Interviewer: An aspartate juts from a helix beside a hydrophobic patch on our target, a transglutaminase-like domain-containing protein from Legionella oakridgensis. The binder is a nanobody.

Target: MLLNIQYIKSPILSAFYTIYHVPNKNIGHGDIVWARKQIGFFNKDYSNLAHRVMNTKMTRTGQCGEFADLIAYNLKHIAGLPQGTVISKCFVDFMNGSNHAFVKIELPINYLWEHINSRVLFVDGWISKIDNDIYPMDELNFIDFENDIVSSSIYEEESMMLFLASLNGGNPPVLQYEFTEEVYNDGDELCQAMEQFSMNGFNPA

Starting nanobody: QVQLVESGGGLVQPGRSLRLSCAASGYIRGGAFTAWYRQAPGKQRELVASIIGEDITFYADSVKGRFTISRDNGKNTVYLQMNSLKPEDTAVYYCNVAPLKYWGQGTQVTVSS

The predicted pose of the binder on its target:
Amino acid sequence: MLLNIQYIKSPILSAFYTIYHVPNKNIGHGDIVWARKQIGFFNKDYSNLAHRVMNTKMTRTGQCGEFADLIAYNLKHIAGLPQGTVISKCFVDFMNGSNHAFVKIELPINYLWEHINSRVLFVDGWISKIDNDIYPMDELNFIDFENDIVSSSIYEEESMMLFLASLNGGNPPVLQYEFTEEVYNDGDELCQAMEQFSMNGFNPA
Amino acid sequence: QVQLVESGGGLVQPGRSLRLSCAASGYIRGGAFTAWYRQAPGKQRELVASIIGEDITFYADSVKGRFTISRDNGKNTVYLQMNSLKPEDTAVYYCNVAPLKYWGQGTQVTVSS
Repeated sequence: MLLNIQYIKSPILSAFYTIYHVPNKNIGHGDIVWARKQIGFFNKDYSNLAHRVMNTKMTRTGQCGEFADLIAYNLKHIAGLPQGTVISKCFVDFMNGSNHAFVKIELPINYLWEHINSRVLFVDGWISKIDNDIYPMDELNFIDFENDIVSSSIYEEESMMLFLASLNGGNPPVLQYEFTEEVYNDGDELCQAMEQFSMNGFNPA
Repeated sequence: QVQLVESGGGLVQPGRSLRLSCAASGYIRGGAFTAWYRQAPGKQRELVASIIGEDITFYADSVKGRFTISRDNGKNTVYLQMNSLKPEDTAVYYCNVAPLKYWGQGTQVTVSS
């Protein structure tokens, strides 16, 4: 079965429009530290994905981790993803002390992403947002703008590994997983149980 | 379709400098990411430097402190300033723009006495 990339368009665009301010440093500084602390003033738990997503929606501020949170969260709610699809928040630690976070989507064994010939796709909304800062919308053909944001956020595995290596001095990345969720649809009580077993205490707000 | 024009290569003596340019011919989606790679004969292609946005930069250990990657104010051109060149820097230098797929044809850098 072939799955069209249109199934993940809305999750990606929603994250792109939600985060307005992207601090350009990977370590805590004024703007990002301030934004993340807002969750504490409302007695919310930062280890909880839904609370992080709500906080990011309120502050409209985030780095690669907040983009990955939003996209993974949004993918959970899209209709039409095949049962057994695996959604993971991934990260790598680089030798220079910085890190990068992104999303991995793996389709069930009988599915392939259309035009990609793979079950696996990576999504990085942060790089697309930075790309828009370089090429602002007033320089783009508006009719294709949203499709261009989506296409620039999506990576095949080889391309993702090349990109990550370029951020690590050419050295191969070591892929790590913050959390992983499996998609279960309609009438499956296990779907609710898996939400409770999320590694980050995932609770819808 | 995006076309990449690399320029600035040549033959130079050790200790001298060159500045490579990678210019895109038009609209680029994903152009926030640009990297320079190099390949010497009989060797694997290796990363030299990369840039994300205006100022997030990464360097291979072999060039750190000698090479500088930068992006111009117009954001259409990425530069690689190569100082204190050594014979081991001799290679074809390739520009890679956007996540995957836009590679230049390469520009030869030869460092020889």

How do they meet?

Designer: That aspartate is target Asp131, held by the binder's CDR1, while CDR2 covers the patch around target Trp126 and Leu167. Numbering is sequential along each chain, with no antibody scheme. All structures and outcomes here are computed, not measured. Each step is compared with the parent sequence, the best design so far.

Interviewer: What does Gly30His+Ile56Arg do?

Designer: It is predicted to diminish binding, and no reliable pose emerges. In the parent, Gly30 in CDR1 hydrogen-bonds through its backbone to target Asp131, and Ile56 in CDR2 rests on target Trp126. Added bulk or charge could disturb either.

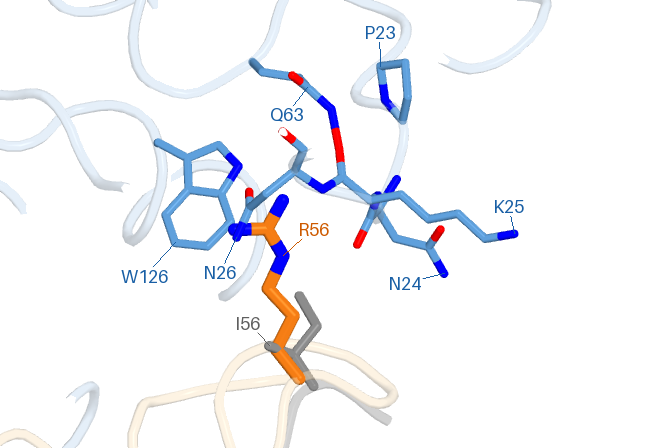
Ile56Arg is overlaid on the parent pose near target Asn24 and Trp126, with the old side chain gray, the new orange and target residues blue. The close-ups each come from a single predicted structure, whose polar contacts are dashed; the discussion ignores those that don't recur across predictions.

Interviewer: And Arg29Met, in CDR1?

Designer: Predicted affinity falls, and the pose becomes uncertain. Arg29 forms a salt bridge with target Asp131 and lies against target Asp148. Methionine offers length without charge, which probably suits this acidic surface poorly.

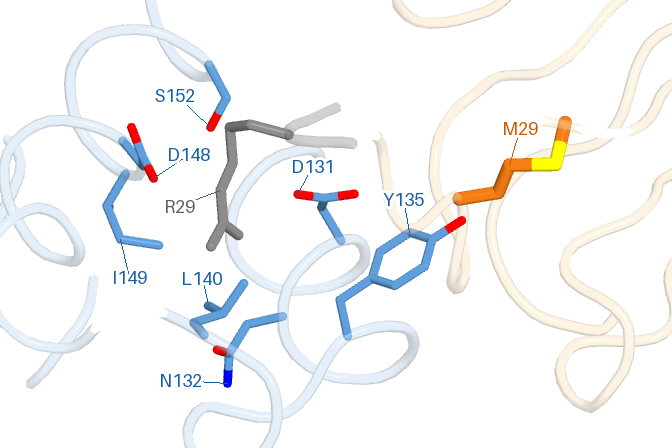
Arg29Met is overlaid on the parent pose near target Asp131 and Asp148.

Interviewer: How about Ala32Ile+Phe58Trp?

Designer: The pair is inferior by the score, with no dependable placement. Ala32 in CDR1 nestles against target Ile130 and Asp131, and Phe58 in CDR2 against target Leu167. Both side chains grow, so crowding is plausible at either.

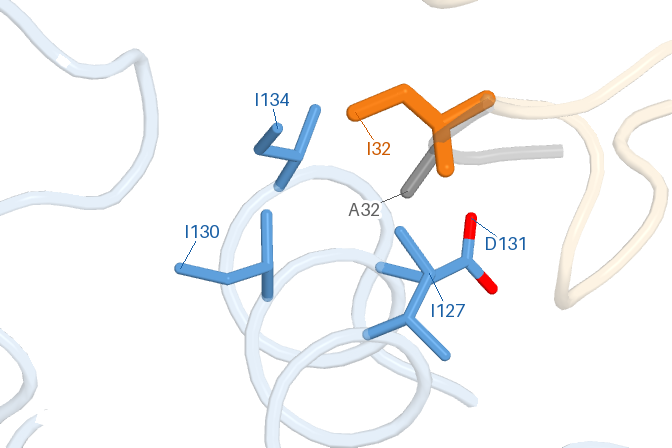
Ala32Ile is shown with target Ile130 and Asp131.

Interviewer: What about Ile52Arg+Asp55Gln, in CDR2?

Designer: It is predicted to bind worse, and its pose is unresolved. Asp55 has no stable partner, but Ile52 sits among target Trp126, Ile127, Ile130, Phe163 and Leu167. Burying a charge there is the likelier problem.

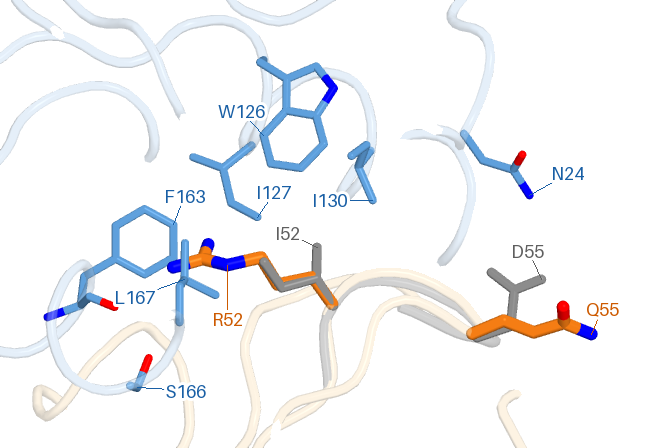
Ile52Arg+Asp55Gln is overlaid on the parent pose near target Asn24, Trp126 and Phe163.

Interviewer: And Phe33Lys+Gly53Phe?

Designer: This is computed to be unfavorable, again without a trustworthy pose. Phe33 in CDR1 lies on target Phe163 and Ser166, while Gly53 in CDR2 grazes target Ile130. Lysine may forfeit aromatic packing, or the new ring may lack room.

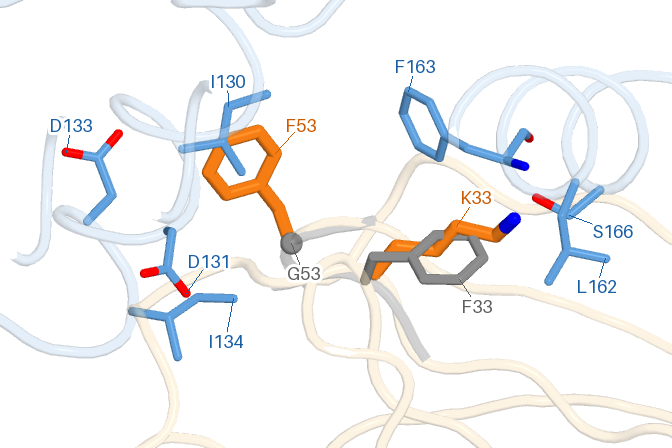
Phe33Lys+Gly53Phe is overlaid on the parent pose near target Ile130 and Phe163.

Interviewer: What happens with Lys101Tyr, in CDR3?

Designer: Predicted affinity falls, and the binder finds no clear position. Lys101 only brushes target Glu156. Losing a charge attraction might matter, but so faint a contact explains little.

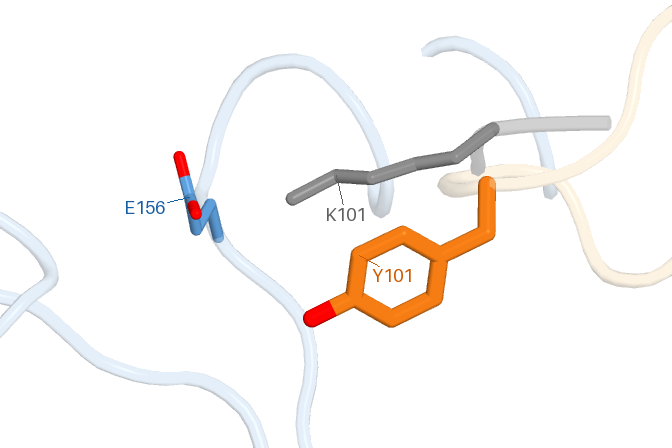
Lys101Tyr is overlaid on the parent pose near target Glu156.

Interviewer: And Asp55Tyr, in CDR2?

Designer: It is predicted to boost binding and becomes the parent sequence. Where aspartate has no lasting contact, tyrosine settles against target Asn26 and Ile27. Its broad ring seems to extend the interface onto this loop.

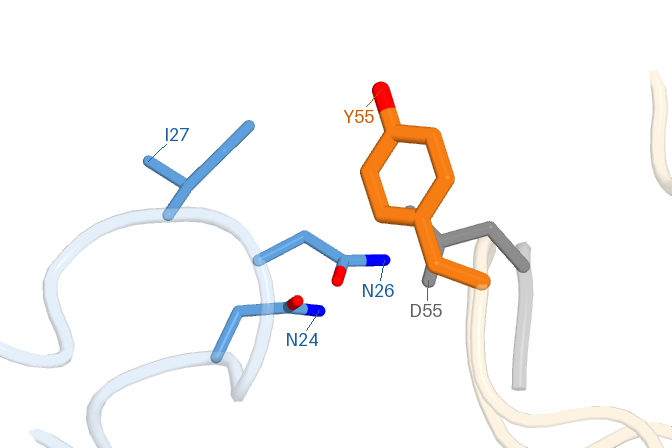
Asp55Tyr is shown with target Asn24, Asn26 and Ile27.

Interviewer: How does Ile28Arg+Phe58Asn fare?

Designer: It is superior by the score, so both mutations stay. Ile28 in CDR1 hardly reaches the target, whereas arginine forms a salt bridge with target Asp148. Asn58 gives up most of the packing on target Leu167, and framework Tyr37 gains a hydrogen bond to target Ser166. The bridge is an appealing explanation, though it isn't isolated.

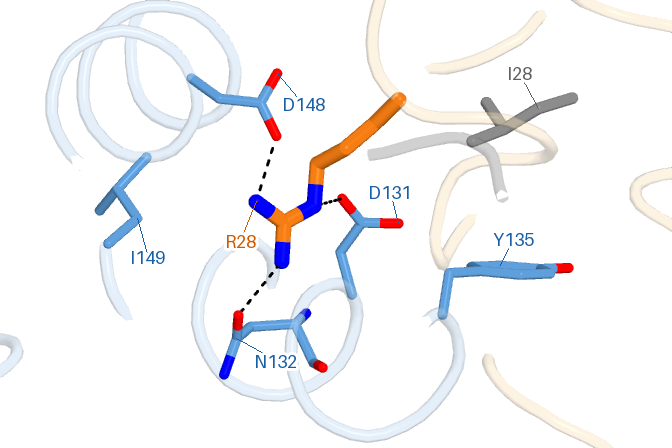
Ile28Arg is shown with target Asp131, Asn132 and Asp148.

Interviewer: What of Ser50Thr+Glu54Asp+Ile56Met+Ala98Arg?

Designer: Predicted affinity rises, and all four carry forward. In CDR3, Ala98's packing on target Tyr155 gives way to an arginine salt bridge with target Asp148. In CDR2, Met56 reaches target Trp126, which Ile56 no longer holds. Thr50 keeps serine's hydrogen bond to the backbone of target Ser166, and position 54 stays unengaged. The pose also shifts, so credit can't be assigned.

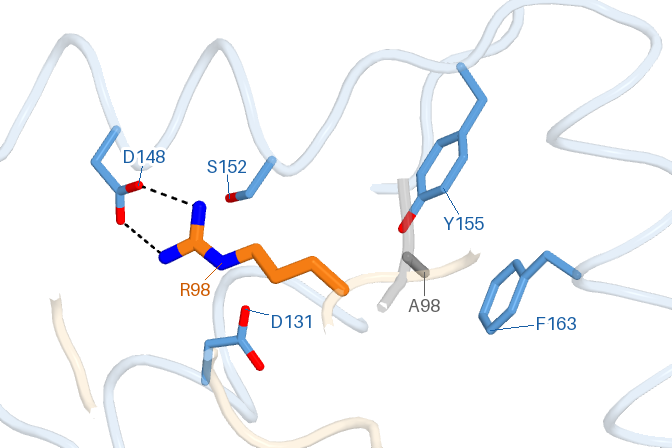
Ala98Arg is shown with target Asp131, Asp148 and Tyr155.

Interviewer: And Gly31Met+Asn58Leu?

Designer: The pair is predicted to bind far worse. Met31 in CDR1 presses on target Tyr135, which glycine only skims, and Leu58 meets target Leu167, as Asn58 now does. But the binder moves, separating Arg28 from target Asn132 and Ala32 from target Ile130. The added packing may come at its neighbors' expense.

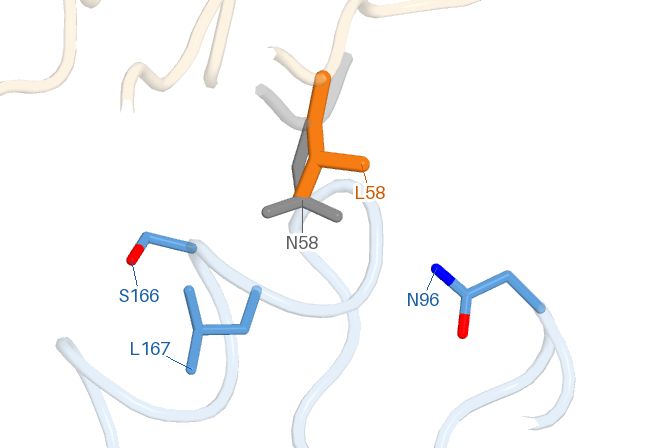
Asn58Leu is shown with target Asn96, Ser166 and Leu167.

Interviewer: What about Ala32Phe+Pro99Tyr?

Designer: Predicted affinity falls sharply, and no credible pose remains. Ala32 already fits against target Ile130 and Asp131, and Pro99 in CDR3 against target Tyr155 and Phe163. One or both spaces may be too tight for an aromatic ring.

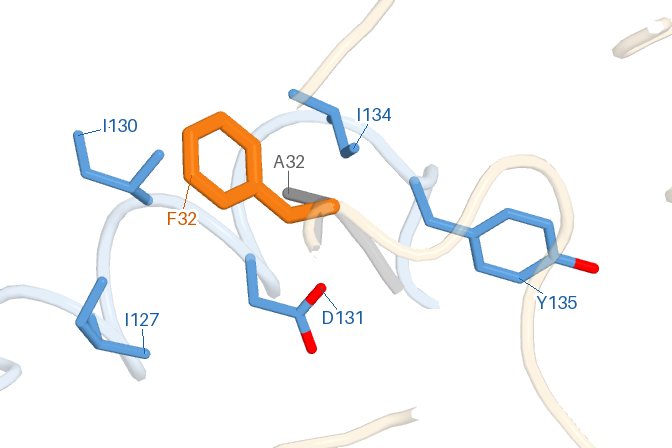
Ala32Phe is shown with target Ile130, Asp131 and Ile134.

Interviewer: How about Gly31Asp+Tyr59His?

Designer: It is computed to be strongly unfavorable. Asp31 hydrogen-bonds to target Tyr135 and, through its backbone, to target Asp131, but brings two negative charges together. His59 in CDR2 loses tyrosine's faint touch on target Gly169. Repulsion may contribute, as may a pose shift that again parts Arg28 from target Asn132.

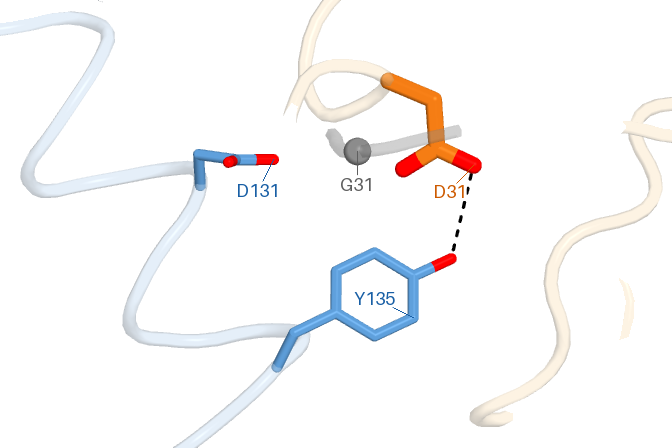
Gly31Asp is shown with target Asp131 and Tyr135.

Interviewer: And Asn58Gly alone?

Designer: It is inferior by the score. Contact between position 58 and target Leu167 disappears, as do hydrogen bonds from Arg28 to target Asn132 and Tyr55 to target Asn24. The asparagine side chain apparently helps seat the binder.

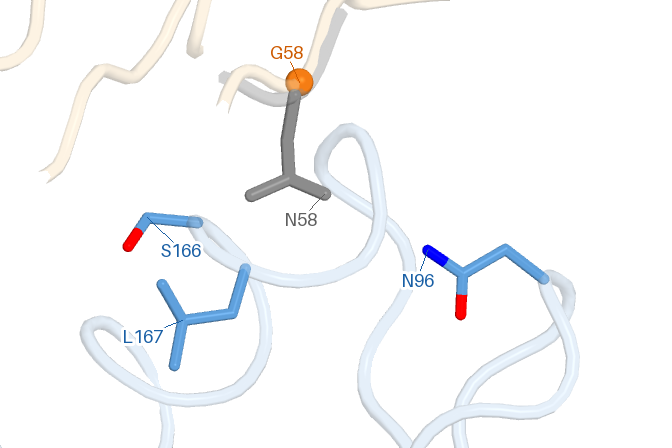
Asn58Gly is shown with target Ser166 and Leu167.

Interviewer: What does Gly31Asn+Met56Phe give?

Designer: It is predicted to diminish binding. Asn31 hydrogen-bonds to target Tyr135 without adding charge, yet the pose shifts and Arg28 loses target Asn132. Rigid Phe56 also misses target Trp126, which flexible methionine reaches. Either mutation could be responsible.

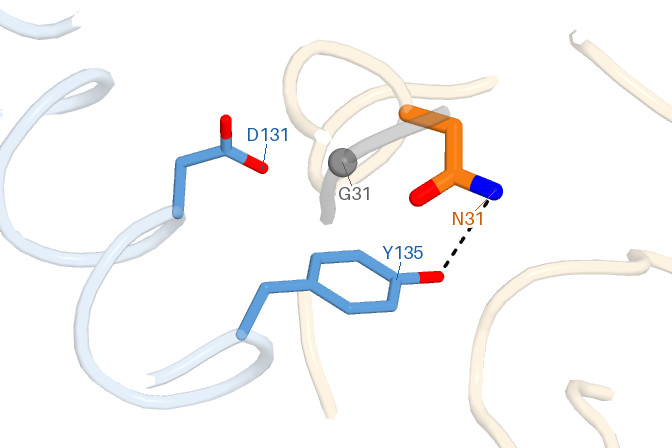
Gly31Asn is shown with target Asp131 and Tyr135.

Interviewer: And Pro99Phe+Lys101His, in CDR3?

Designer: This is predicted to bind much worse, with no convincing pose. Pro99 sits against target Tyr155 and Phe163, while Lys101 just grazes target Ser151. A large ring at 99 may not fit, though replacing Lys101 is also unfavorable on its own in an earlier step.

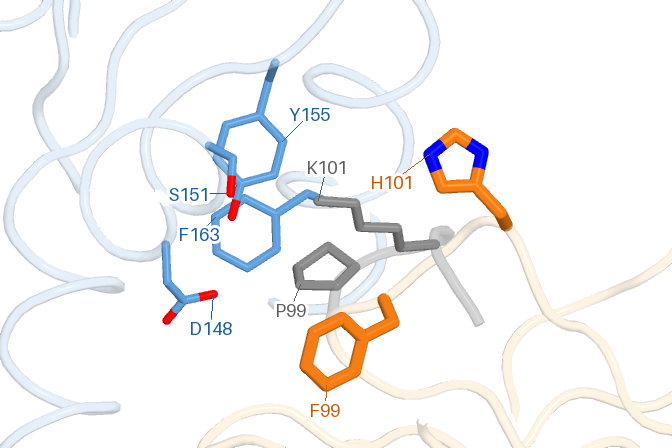
Pro99Phe+Lys101His is overlaid on the parent pose near target Ser151, Tyr155 and Phe163.

Interviewer: How does Arg29Gln+Arg98Tyr do?

Designer: It is markedly inferior by the score. Gln29 largely lets go of target Tyr135. Tyr98 trades the salt bridge with target Asp148 for a hydrogen bond to target Asp131. Although Arg28 gains a bridge to that same Asp131, removing two positive charges from an acidic site probably costs more.

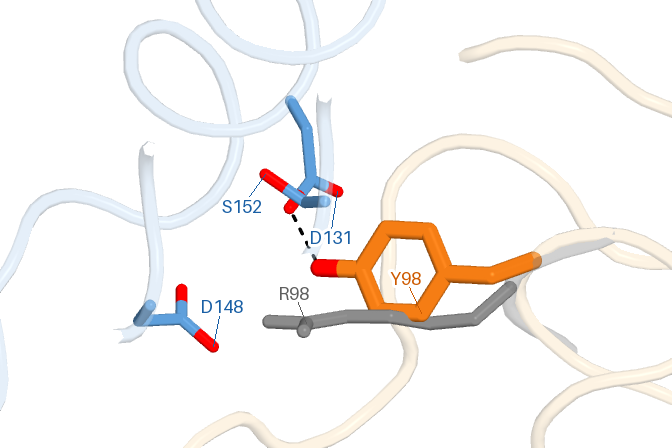
Arg98Tyr is shown with target Asp131 and Asp148.

Interviewer: And Arg29Lys+Pro99Val?

Designer: The pair is computed to be favorable and joins the parent sequence. Lys29 keeps its charge but loosens contact with target Tyr135. Val99, compact and hydrophobic, meets target Tyr155 and Phe163 just as proline does. The contacts don't explain the gain.

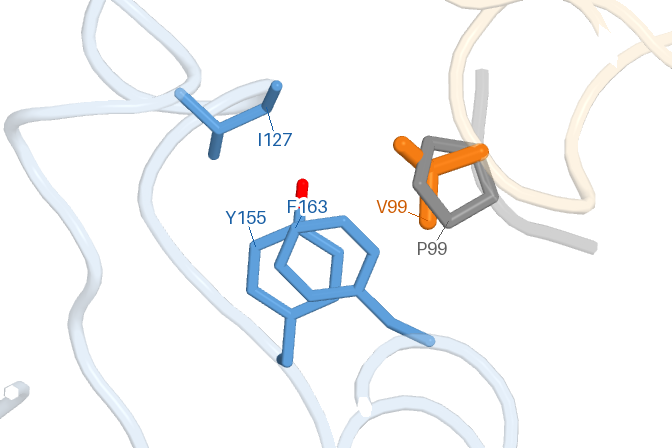
Pro99Val is shown with target Tyr155 and Phe163.

Interviewer: What about Tyr27Phe+Ala32Gly, in CDR1?

Designer: Predicted affinity rises, and both are kept. Phe27 loses tyrosine's contact with target Asp148, and Gly32 loses alanine's packing and backbone hydrogen bond with target Asp131. However, Arg28 now lies on target Phe145, and Lys29 hydrogen-bonds to the backbone of target Ile130 while touching target Asp133. Trimming the loop may let its basic residues settle better.

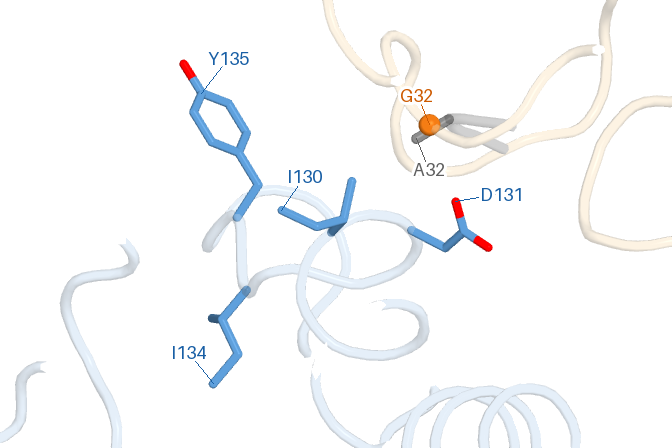
Ala32Gly is shown with target Ile130 and Asp131.

Interviewer: Which design comes out best overall?

Designer: That one. It is predicted to bind far better than the start, with a confidently modelled interface.

Its sequence: QVQLVESGGGLVQPGRSLRLSCAASGFRKGGGFTAWYRQAPGKQRELVATIIGDYMTNYADSVKGRFTISRDNGKNTVYLQMNSLKPEDTAVYYCNVRVLKYWGQGTQVTVSS

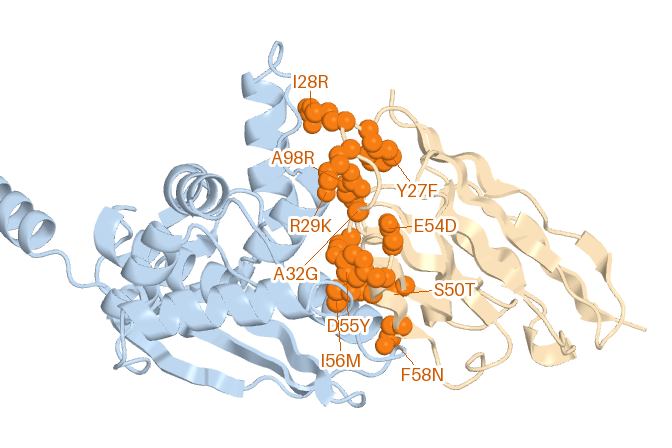
The whole final complex shows the target in pale blue, the binder in pale orange and side chains that differ from the start as orange spheres.

Interviewer: So what does this target want from a binder?

Designer: The predictions favor positive charge facing its aspartates. In the final model, Arg28 pairs with target Asp148, Arg98 now pairs with target Asp131, and Lys29 lies against target Asp133.

They also favor hydrophobic cover for its helices: Phe33 on target Ile127 and Phe163, Ile52 and Met56 on target Trp126, a compact Val99 on target Tyr155 and Phe163, and Leu100 on target Leu162. Around these, Tyr55 lays a ring on target Asn24 and Asn26. Small polar residues, Thr50 and Asn58, hydrogen-bond to the target backbone from Ser166 to Gly169, and Lys101 bonds to target Ser151.

They lean against replacing glycine at binder positions 30 and 31, bulk at 32, aromatic rings at 99, charge at 33 or 52, stripping the side chain from 58, and losing positive charge at 29, 98 or 101. Most of those warnings come from paired mutations, so they are less certain than the single changes at 29, 58 and 101.